# Shaping a nanobody against a mycobacterial aminotransferase

The target was a class-III aminotransferase family protein from Mycobacterium, and its sequence here may cover just one domain.

Target sequence: MIEADGLIARAAEYGRYLRARLDELAAEFPGLVLDVRGRGLMCAFSLPTTTDRDELIRRLWQRRVIVLPSGSDSVRFRPALTVSRAEIDEAAEAVRHAVEDLA

Starting nanobody: QVQLQESGGGLVQAGGSLRLSCAVSGSVSRILLVDWYRQAPGKQRELVASLFEYDITFYADSVKGRFTITRDNAKNTVYLQMNSLKPEDTAVYYCHALVVRRDDLDGEYDYWGQGTQVTVSS

Here is the predicted structure of the unmutated complex.
């Protein structure tokens, strides 16, 4: 129980961290990283077109970051409860690189 | 309650072809993602190909143009067609699936197969 509560609290903290990193990207690329949203580690954002969305998934895939298509123009994250801050940083940097290439 | 079973591996000469199957059985509502990974002795496991919903597919550069991932929804089976095989493709191939189960439509679950050996002789 205590260990499970610790993992849940940690997941909430790291979900806020992931959300904050995505919010920074939205500020940096306001025409491409749209509608950042989420609860806990389940974060999502949209791109302007389905083509942009699919290309983002492809570029992240090549960097070993798996995100899922959601609806017509969104992606969503599904990290493990045990995700590290370093893994979140790597994912955010992969998103930055992929979005820079779309720009 | 969900199982993945790989098949279709074996020994083949360089330049040959094999088709791997990943059969998903059990209480499955949706398959969100199927990946193929491979692991050669002494090496880290490598993501080879992925098939997402809506037939979105991606391939590692080392296999692009030679491997094709497809699905048969009636059989809940995903295939990896491997053409122009090279000795470097020798590995145990694993399928991974992310699924929604019929008994928990709000959950997403990861399942792994046990692997199938592919050996490409020169």
């Amino acid at each position: 129980m205590i260990e499970a509560d610790g993992l849940i609290a940690r997941a909430a903290e790291y979900g806020r961290y992931l959300r904050a990193r995505l919010d920074e990207l939205a500020a940096e690329f306001p025409g491409l990283v749209l509608d950042v949203r989420g609860r806990g580690l389940m974060c999502a954002f949209s791109l302007p077109t389905t083509t942009d969305r699919d290309e983002l998934i492809r570029r992240l895939w090549q960097r070993r970051v798996i995100v899922l298509p959601s609806g017509s123009d969104s992606v969503r994250f599904r990290p493990a409860l045990t995700v590290s801050r370093a893994e979140i940083d790597e994912a955010a940097e992969a998103v930055r690189h992929a979005v820079e290439d779309l720009a | 309650q969900v199982q993945l079973q790989e098949s279709g591996g074996g020994l083949v000469q360089a330049g040959g072809s094999l088709r791997l199957s990943c059969a998903v059985s059990g209480s499955v509502s949706r398959i969100l993602l199927v990946d193929w990974y491979r692991q050669a002795p002494g090496k880290q496991r490598e993501l080879v190909a992925s098939l997402f919903e809506y037939d979105i597919t991606f391939y590692a550069d080392s296999v692009k143009g030679r491997f094709t991932i497809t699905r048969d929804n009636a059989k809940n089976t995903v295939y990896l067609q491997m053409n122009s095989l090279k000795p470097e493709d020798t590995a145990v191939y694993y399928c991974h699936a992310l699924v929604v189960r019929r008994d928990d439509l709000d959950g997403e679950y990861d399942y792994w197969g046990q692997g199938t050996q592919v050996t490409v002789s020169s």

The site on the target joined a helical face (including D54, I57, R58, W61 and Q62) to strand residues L68, P69 and R76 and loop residues such as I66 and R78. Numbering runs sequentially along each chain, not by an antibody scheme.

All structures and outcomes here were computed, and none was measured in an assay. Each candidate was built on the parent, meaning the best design so far, and its substitutions were carried forward only if it beat that parent.

## 1. Y54→K and F58→L

In the nanobody's CDR2, Y54 rested on target P69, and F58 lay against target I57, R58 and W61. This variant was predicted to bind better and became the parent. K54 kept P69 and reached target G71, L58 retained the ring's partners, and binder I56 gained target D54. Either substitution could have supplied the benefit.

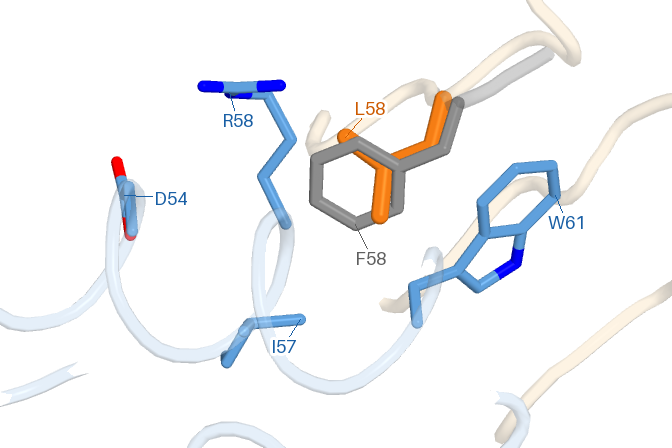
F58→L beside target D54, I57, R58 and W61, with the old side chain gray, the new one orange and target residues blue. The close-ups each come from a single predicted structure, whose polar contacts are dashed; a bond that most other predictions lack is treated as absent in the text.

## 2. F52→L and I56→L

F52, also in CDR2, covered a hydrophobic target patch of I57, W61, I66, L68 and P69, while I56 touched target D54 and P69. With this pair, predicted binding stayed about where it was, and the parent was kept. L52 reached only P69, L56 traded P69 for I57, and the backbone of binder Y59 hydrogen-bonded to target Q62. The new contacts may have offset the lost ring.

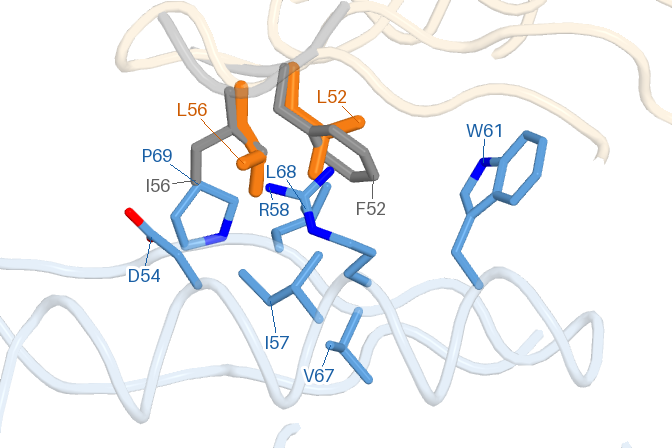
F52→L and I56→L with target D54, I57, W61, L68 and P69.

## 3. S50→N and I56→T

CDR2's S50 sat against target W61 and hydrogen-bonded to it, while I56 met target D54 and P69. The substitutions weakened predicted affinity sharply. N50 lost the hydrogen bond, T56 made no lasting contact, and binder F52 came away from target W61 and I66. Asparagine may have fitted poorly where a small hydroxyl had served.

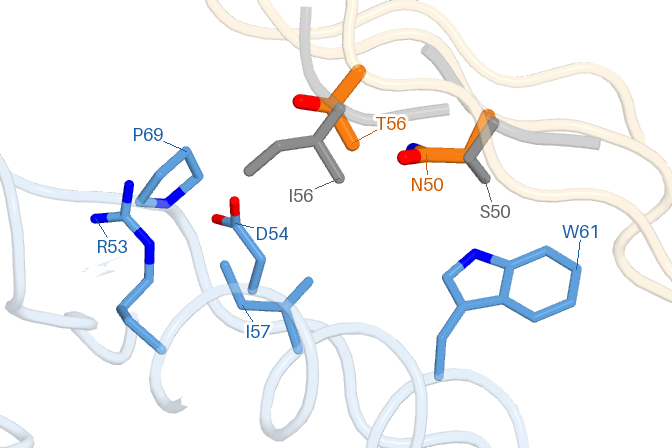
S50→N and I56→T near target D54, I57, W61 and P69.

## 4. S50→Y and E108→W

S50 bonded to target W61, and E108 in CDR3 formed salt bridges with target R76 and R78. In the predictions, this form performed far worse than the parent. No reliable binding arrangement emerged. Tyrosine plausibly crowded W61, and tryptophan offered the arginines no negative charge.

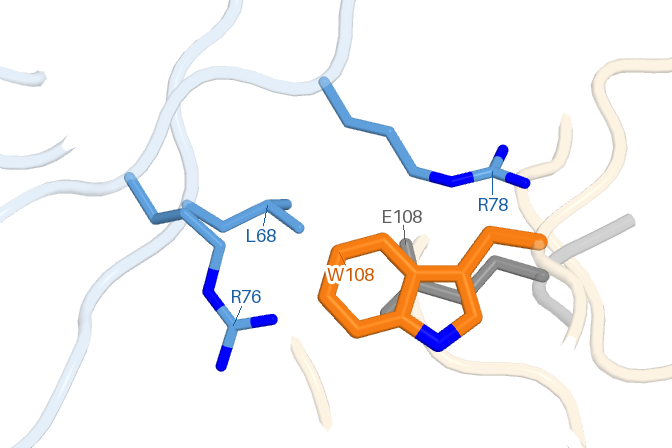
E108→W with target L68, R76 and R78.

## 5. S50→K and F52→R

S50 and F52 both leaned on target W61, with F52 extending across the hydrophobic patch. The variant was expected to bind far worse. Its placement was uncertain, but burying positive charges against nonpolar side chains would probably be costly.

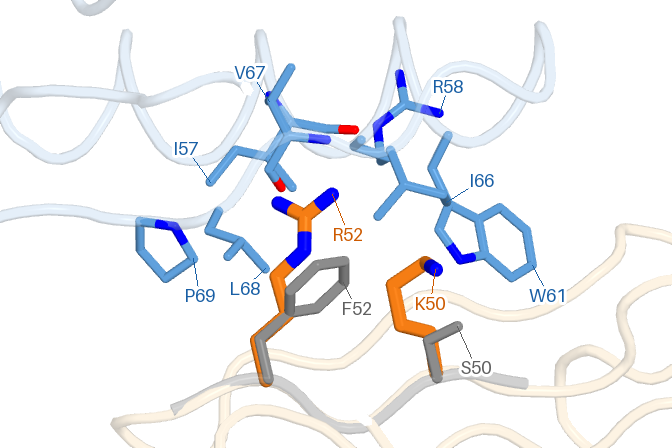
S50→K and F52→R laid onto the parent's pose, near target I57, W61, L68 and P69.

## 6. L33→F and I56→D

L33 in CDR1 grazed target I66 and L68, and I56 lay against target D54 and P69. Here, modelled binding got much worse, and no dependable complex was found. Aspartate may have repelled D54, while phenylalanine may have lacked room.

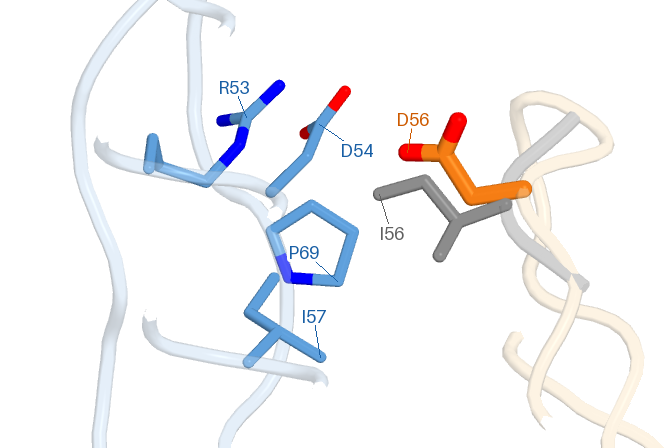
I56→D laid onto the parent's pose, beside target R53, D54, I57 and P69.

## 7. Y59→F and E108→K

Y59 in CDR2 brushed target W61 and Q62, while E108 paired with target R76 and R78. These changes greatly reduced computed affinity. F59 still skimmed W61, and K108 touched R78 but brought its positive charge close to R76. Repulsion was a likely contributor.

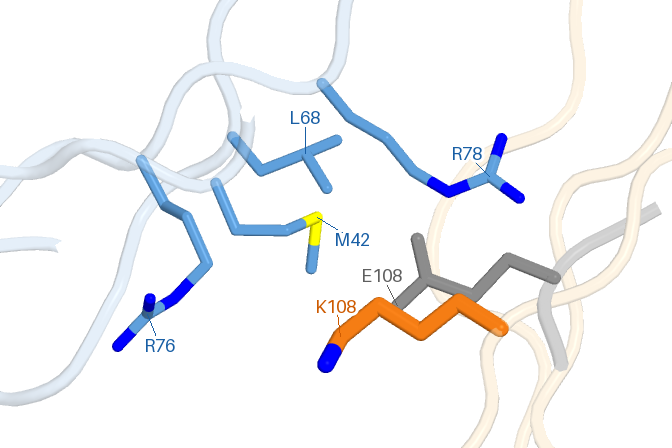
E108→K among target M42, L68, R76 and R78.

## 8. S50→V and E108→D

S50 offered its hydroxyl to target W61, and E108 its carboxylate to target R76 and R78. Against the target, this form was predicted to fall far short of the parent. It could not be placed with confidence. Valine lacks the hydroxyl, and aspartate, though still negative, may have been too short.

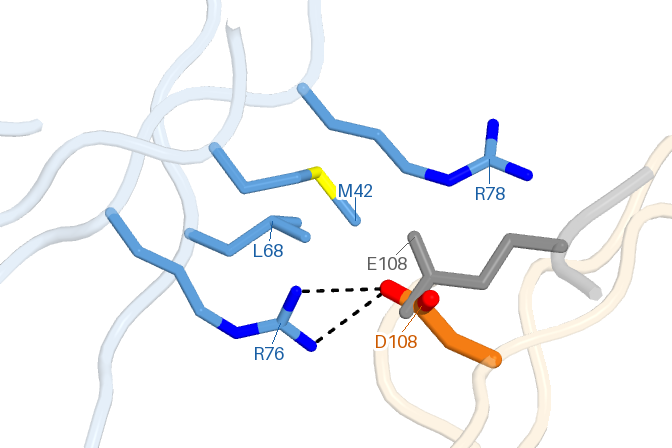
E108→D among target M42, L68, R76 and R78.

## 9. S50→T and L58→E

Both original residues touched target W61, and L58 also met target I57 and R58. The variant was predicted to bind worse. T50 kept the hydrogen bond, and E58 made a salt bridge to R58 and a hydrogen bond to target Q62. However, binder F52 lost target L68, and binder E108 no longer nestled against target R78. Those losses may have outweighed the new polar contacts.

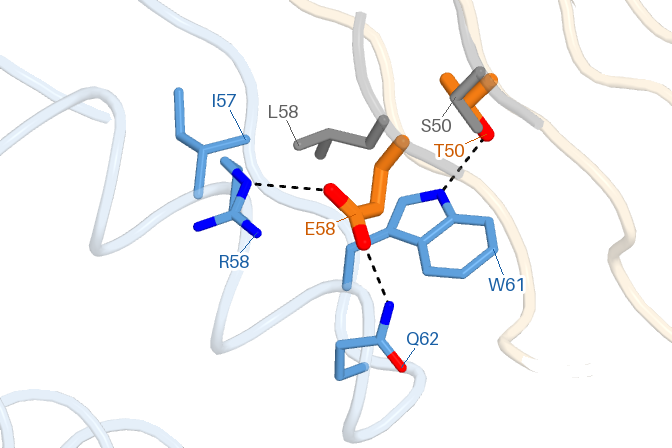
S50→T and L58→E facing target I57, R58, W61 and Q62.

## 10. L33→N and L98→R

L33 lightly touched target I66 and L68, while L98 in CDR3 rested on target L68 and R78. With these substitutions, predicted binding got far worse. The nanobody adopted a different pose, with N33 hydrogen-bonding to target E13 and R85, and R98 against E13. An arginine beside target R78 may have disfavored the original site.

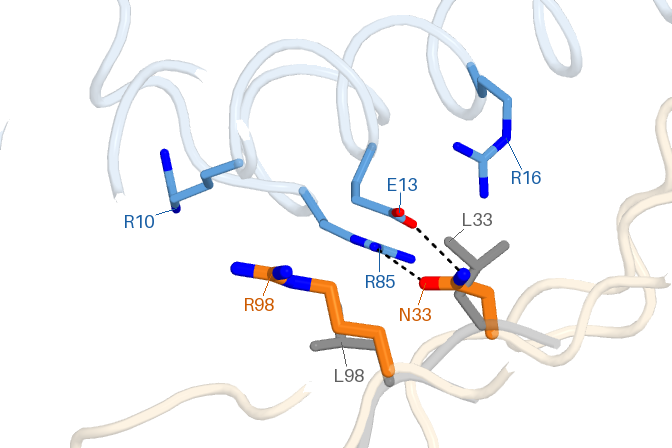
L33→N and L98→R with the parent laid onto the new pose, near target R10, E13, R16 and R85.

## 11. S50→A and Y59→M

S50 hydrogen-bonded to target W61, whereas Y59 only skirted target W61 and Q62. The pair cut expected affinity steeply. A50 still touched W61 without bonding to it, and M59 remained peripheral. This suggested that the serine's hydroxyl mattered, although a cost from methionine could not be excluded.

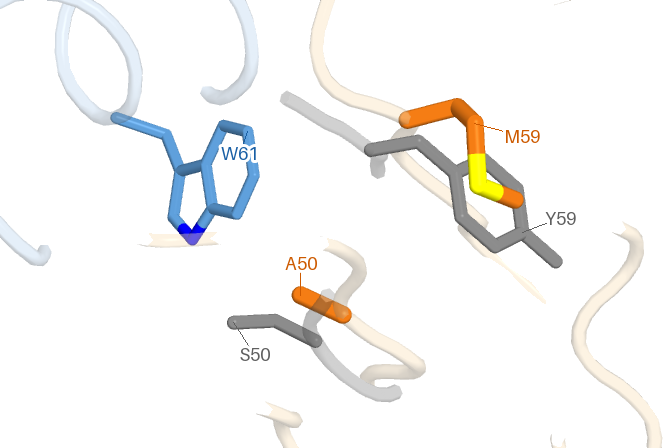
S50→A and Y59→M around target W61.

## 12. L33→D and F52→Y

L33 sat at the edge of the target's hydrophobic patch, and F52 spanned it. This form performed far below the parent in the modelling, with no convincing pose. Both substitutions added polar groups, which probably suited that oily surface poorly.

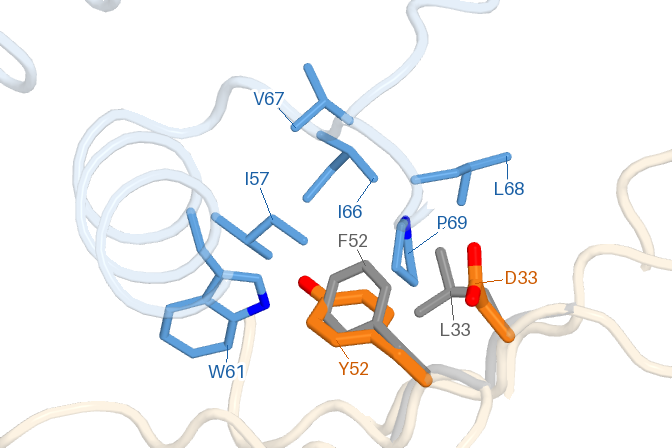
L33→D and F52→Y laid onto the parent's pose, by target I57, W61, I66, L68 and P69.

## 13. F52→Y and L98→I

F52 covered the same patch, and L98 met target L68 and R78. The variant was predicted to bind far worse, and its position was unresolved. Tyrosine's extra hydroxyl was again a suspect, though isoleucine's different branching could also have interfered.

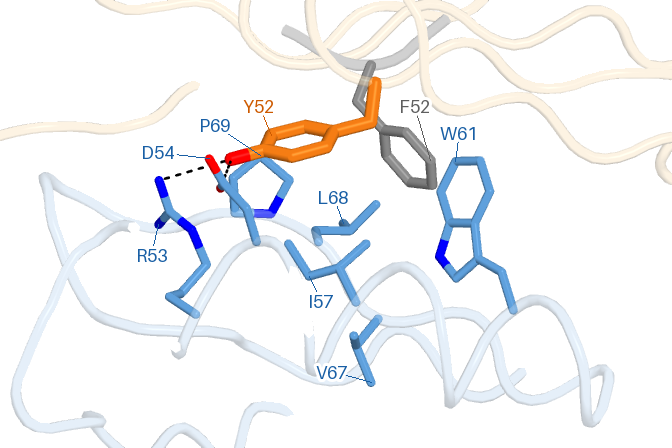
F52→Y near target D54, I57, W61, L68 and P69.

## 14. S50→Y and E108→A

S50 engaged target W61, and E108 bridged target R76 and R78. For this combination, computed binding got much worse. No trustworthy pose appeared. Alanine could not form the salt bridges, and tyrosine may again have been too large beside W61.

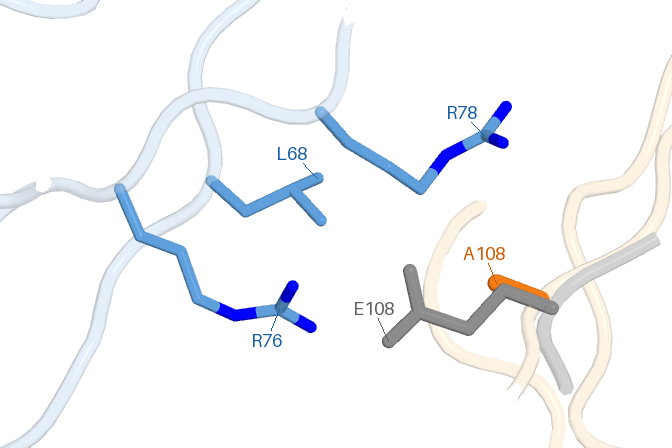
E108→A laid onto the parent's pose, with target L68, R76 and R78.

## 15. S50→G and F52→W

S50 and F52 shared target W61, with F52 also covering the neighboring nonpolar residues. The changes weakened predicted affinity greatly. W52 retained most of the patch and hydrogen-bonded to the backbone of target V67, but G50 scarcely reached W61, and binder L58 lost target I57. The larger ring may have been unable to compensate for the missing serine, or may have added strain itself.

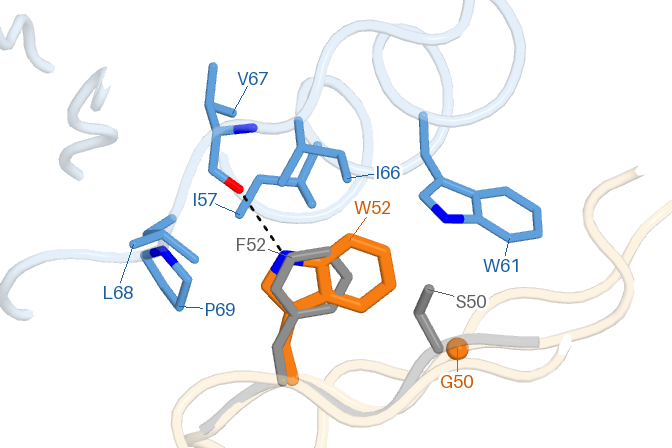
S50→G and F52→W with target I57, W61, V67, L68 and P69.

## 16. E53→K and Y59→F

Both CDR2 residues made only glancing contact, E53 with target P69 and Y59 with target W61 and Q62. This form was computed to perform far worse than the parent. K53 had no steady partner, F59 brushed W61, and binder K54 lost P69. These modest shifts did not explain so large a drop.

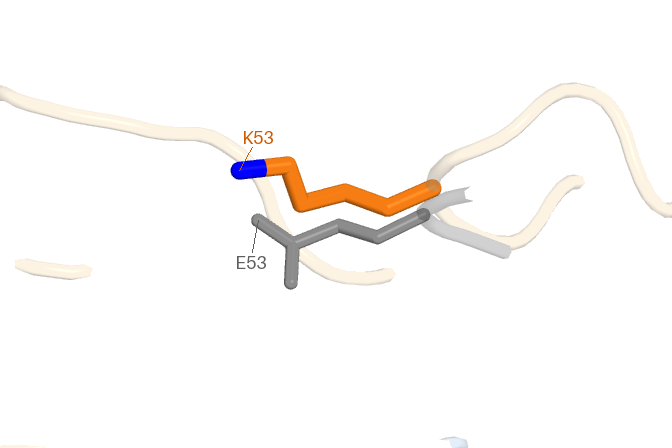
E53→K, with no target residue close enough to be drawn.

## 17. F52→R and E108→Q

F52 occupied the hydrophobic patch, and E108 paired with target R76 and R78. The variant was expected to bind much more weakly. Its docking was unreliable, plausibly because it added charge at a nonpolar surface and removed charge beside the arginines.

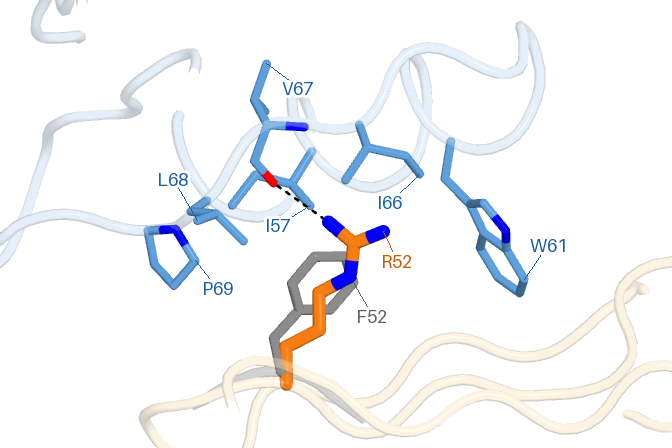
F52→R beside target I57, W61, I66, L68 and P69.

## 18. L58→A and L98→Q

L58 lay against target I57, R58 and W61, and L98 against target L68 and R78. With this pair, predicted binding got better, and the candidate became the parent. A58 touched only W61, while Q98 hydrogen-bonded to R78. The backbones of binder T57 and Y59 gained hydrogen bonds to target R58 and Q62, respectively. Binder I56 also reached target I57, although binder F52 lost target I66.

Alanine may have let CDR2 settle closer to the helix, while glutamine gave the arginine a polar partner. Neither substitution was tested alone.

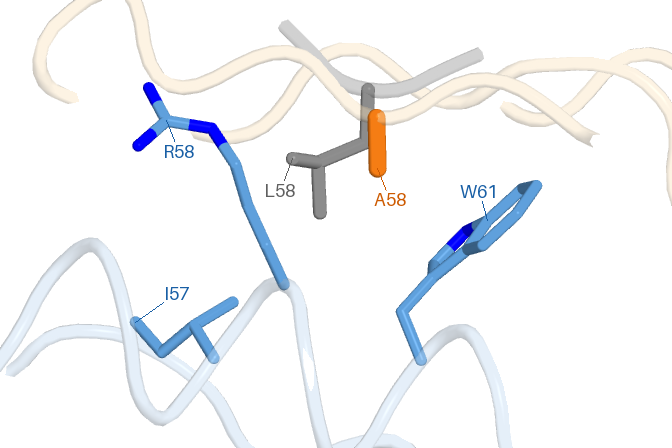
L58→A facing target I57, R58 and W61.

## 19. L33→R and K54→Y

In the new parent, L33 touched target L68 and K54 touched target P69. These substitutions lowered modelled affinity drastically. The pose changed: R33 formed a salt bridge with target D23, while Y54 met target R16, Y17 and R85 and bonded to the backbone of target E13. Since tyrosine had fitted the original site in the starting design, arginine beside L68 seemed the likelier cause.

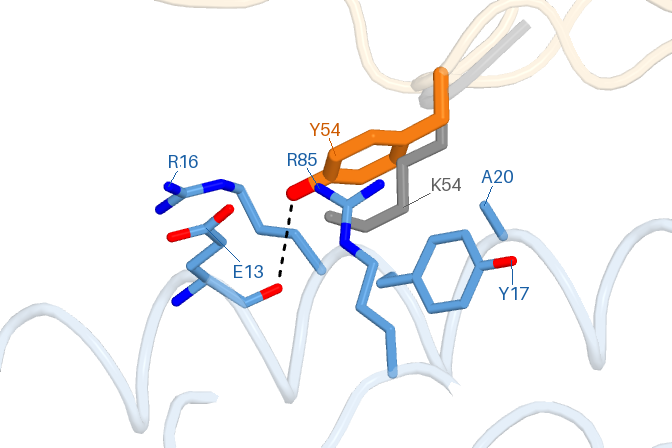
K54→Y with the parent laid onto the new pose, near target E13, R16, Y17 and R85.

## What this target wants

The best design was candidate 18, carrying Y54→K, F58→A and L98→Q relative to the start. It was predicted to bind far better than the starting nanobody, with a confidently modelled interface.

Final nanobody: QVQLQESGGGLVQAGGSLRLSCAVSGSVSRILLVDWYRQAPGKQRELVASLFEKDITAYADSVKGRFTITRDNAKNTVYLQMNSLKPEDTAVYYCHAQVVRRDDLDGEYDYWGQGTQVTVSS

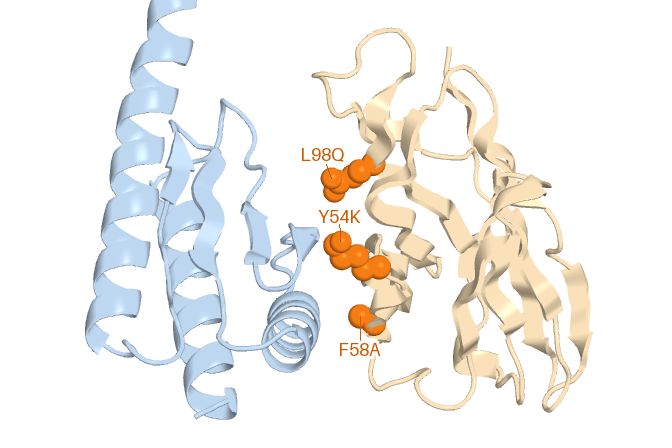
The final complex, with the target pale blue, the binder pale orange and side chains that differ from the start as orange spheres.

Substitutions always came in pairs, so preferences at single positions remain inferences. At the core, the predictions favored a small hydroxyl at binder position 50 against target W61, and phenylalanine at 52 across the hydrophobic patch. The binder's aliphatic L33, I56 and framework L47 surrounded them. Leucines at 52 and 56 together were tolerated.

Along the target helix, the predictions favored a small nonpolar residue at binder position 58, flanked by backbone hydrogen bonds, with binder K54 nearby on target P69. In CDR3, they favored acidic and neutral polar partners for the target's arginines: E108 for R76 and R78, and D110 and Q98 for R78.

The changes to avoid in the binder, on these predictions, were bulk or loss of the hydroxyl at 50, charged or polar groups at 33, 52 and 56, positive charge at 98 or 108, and giving up the glutamate at 108.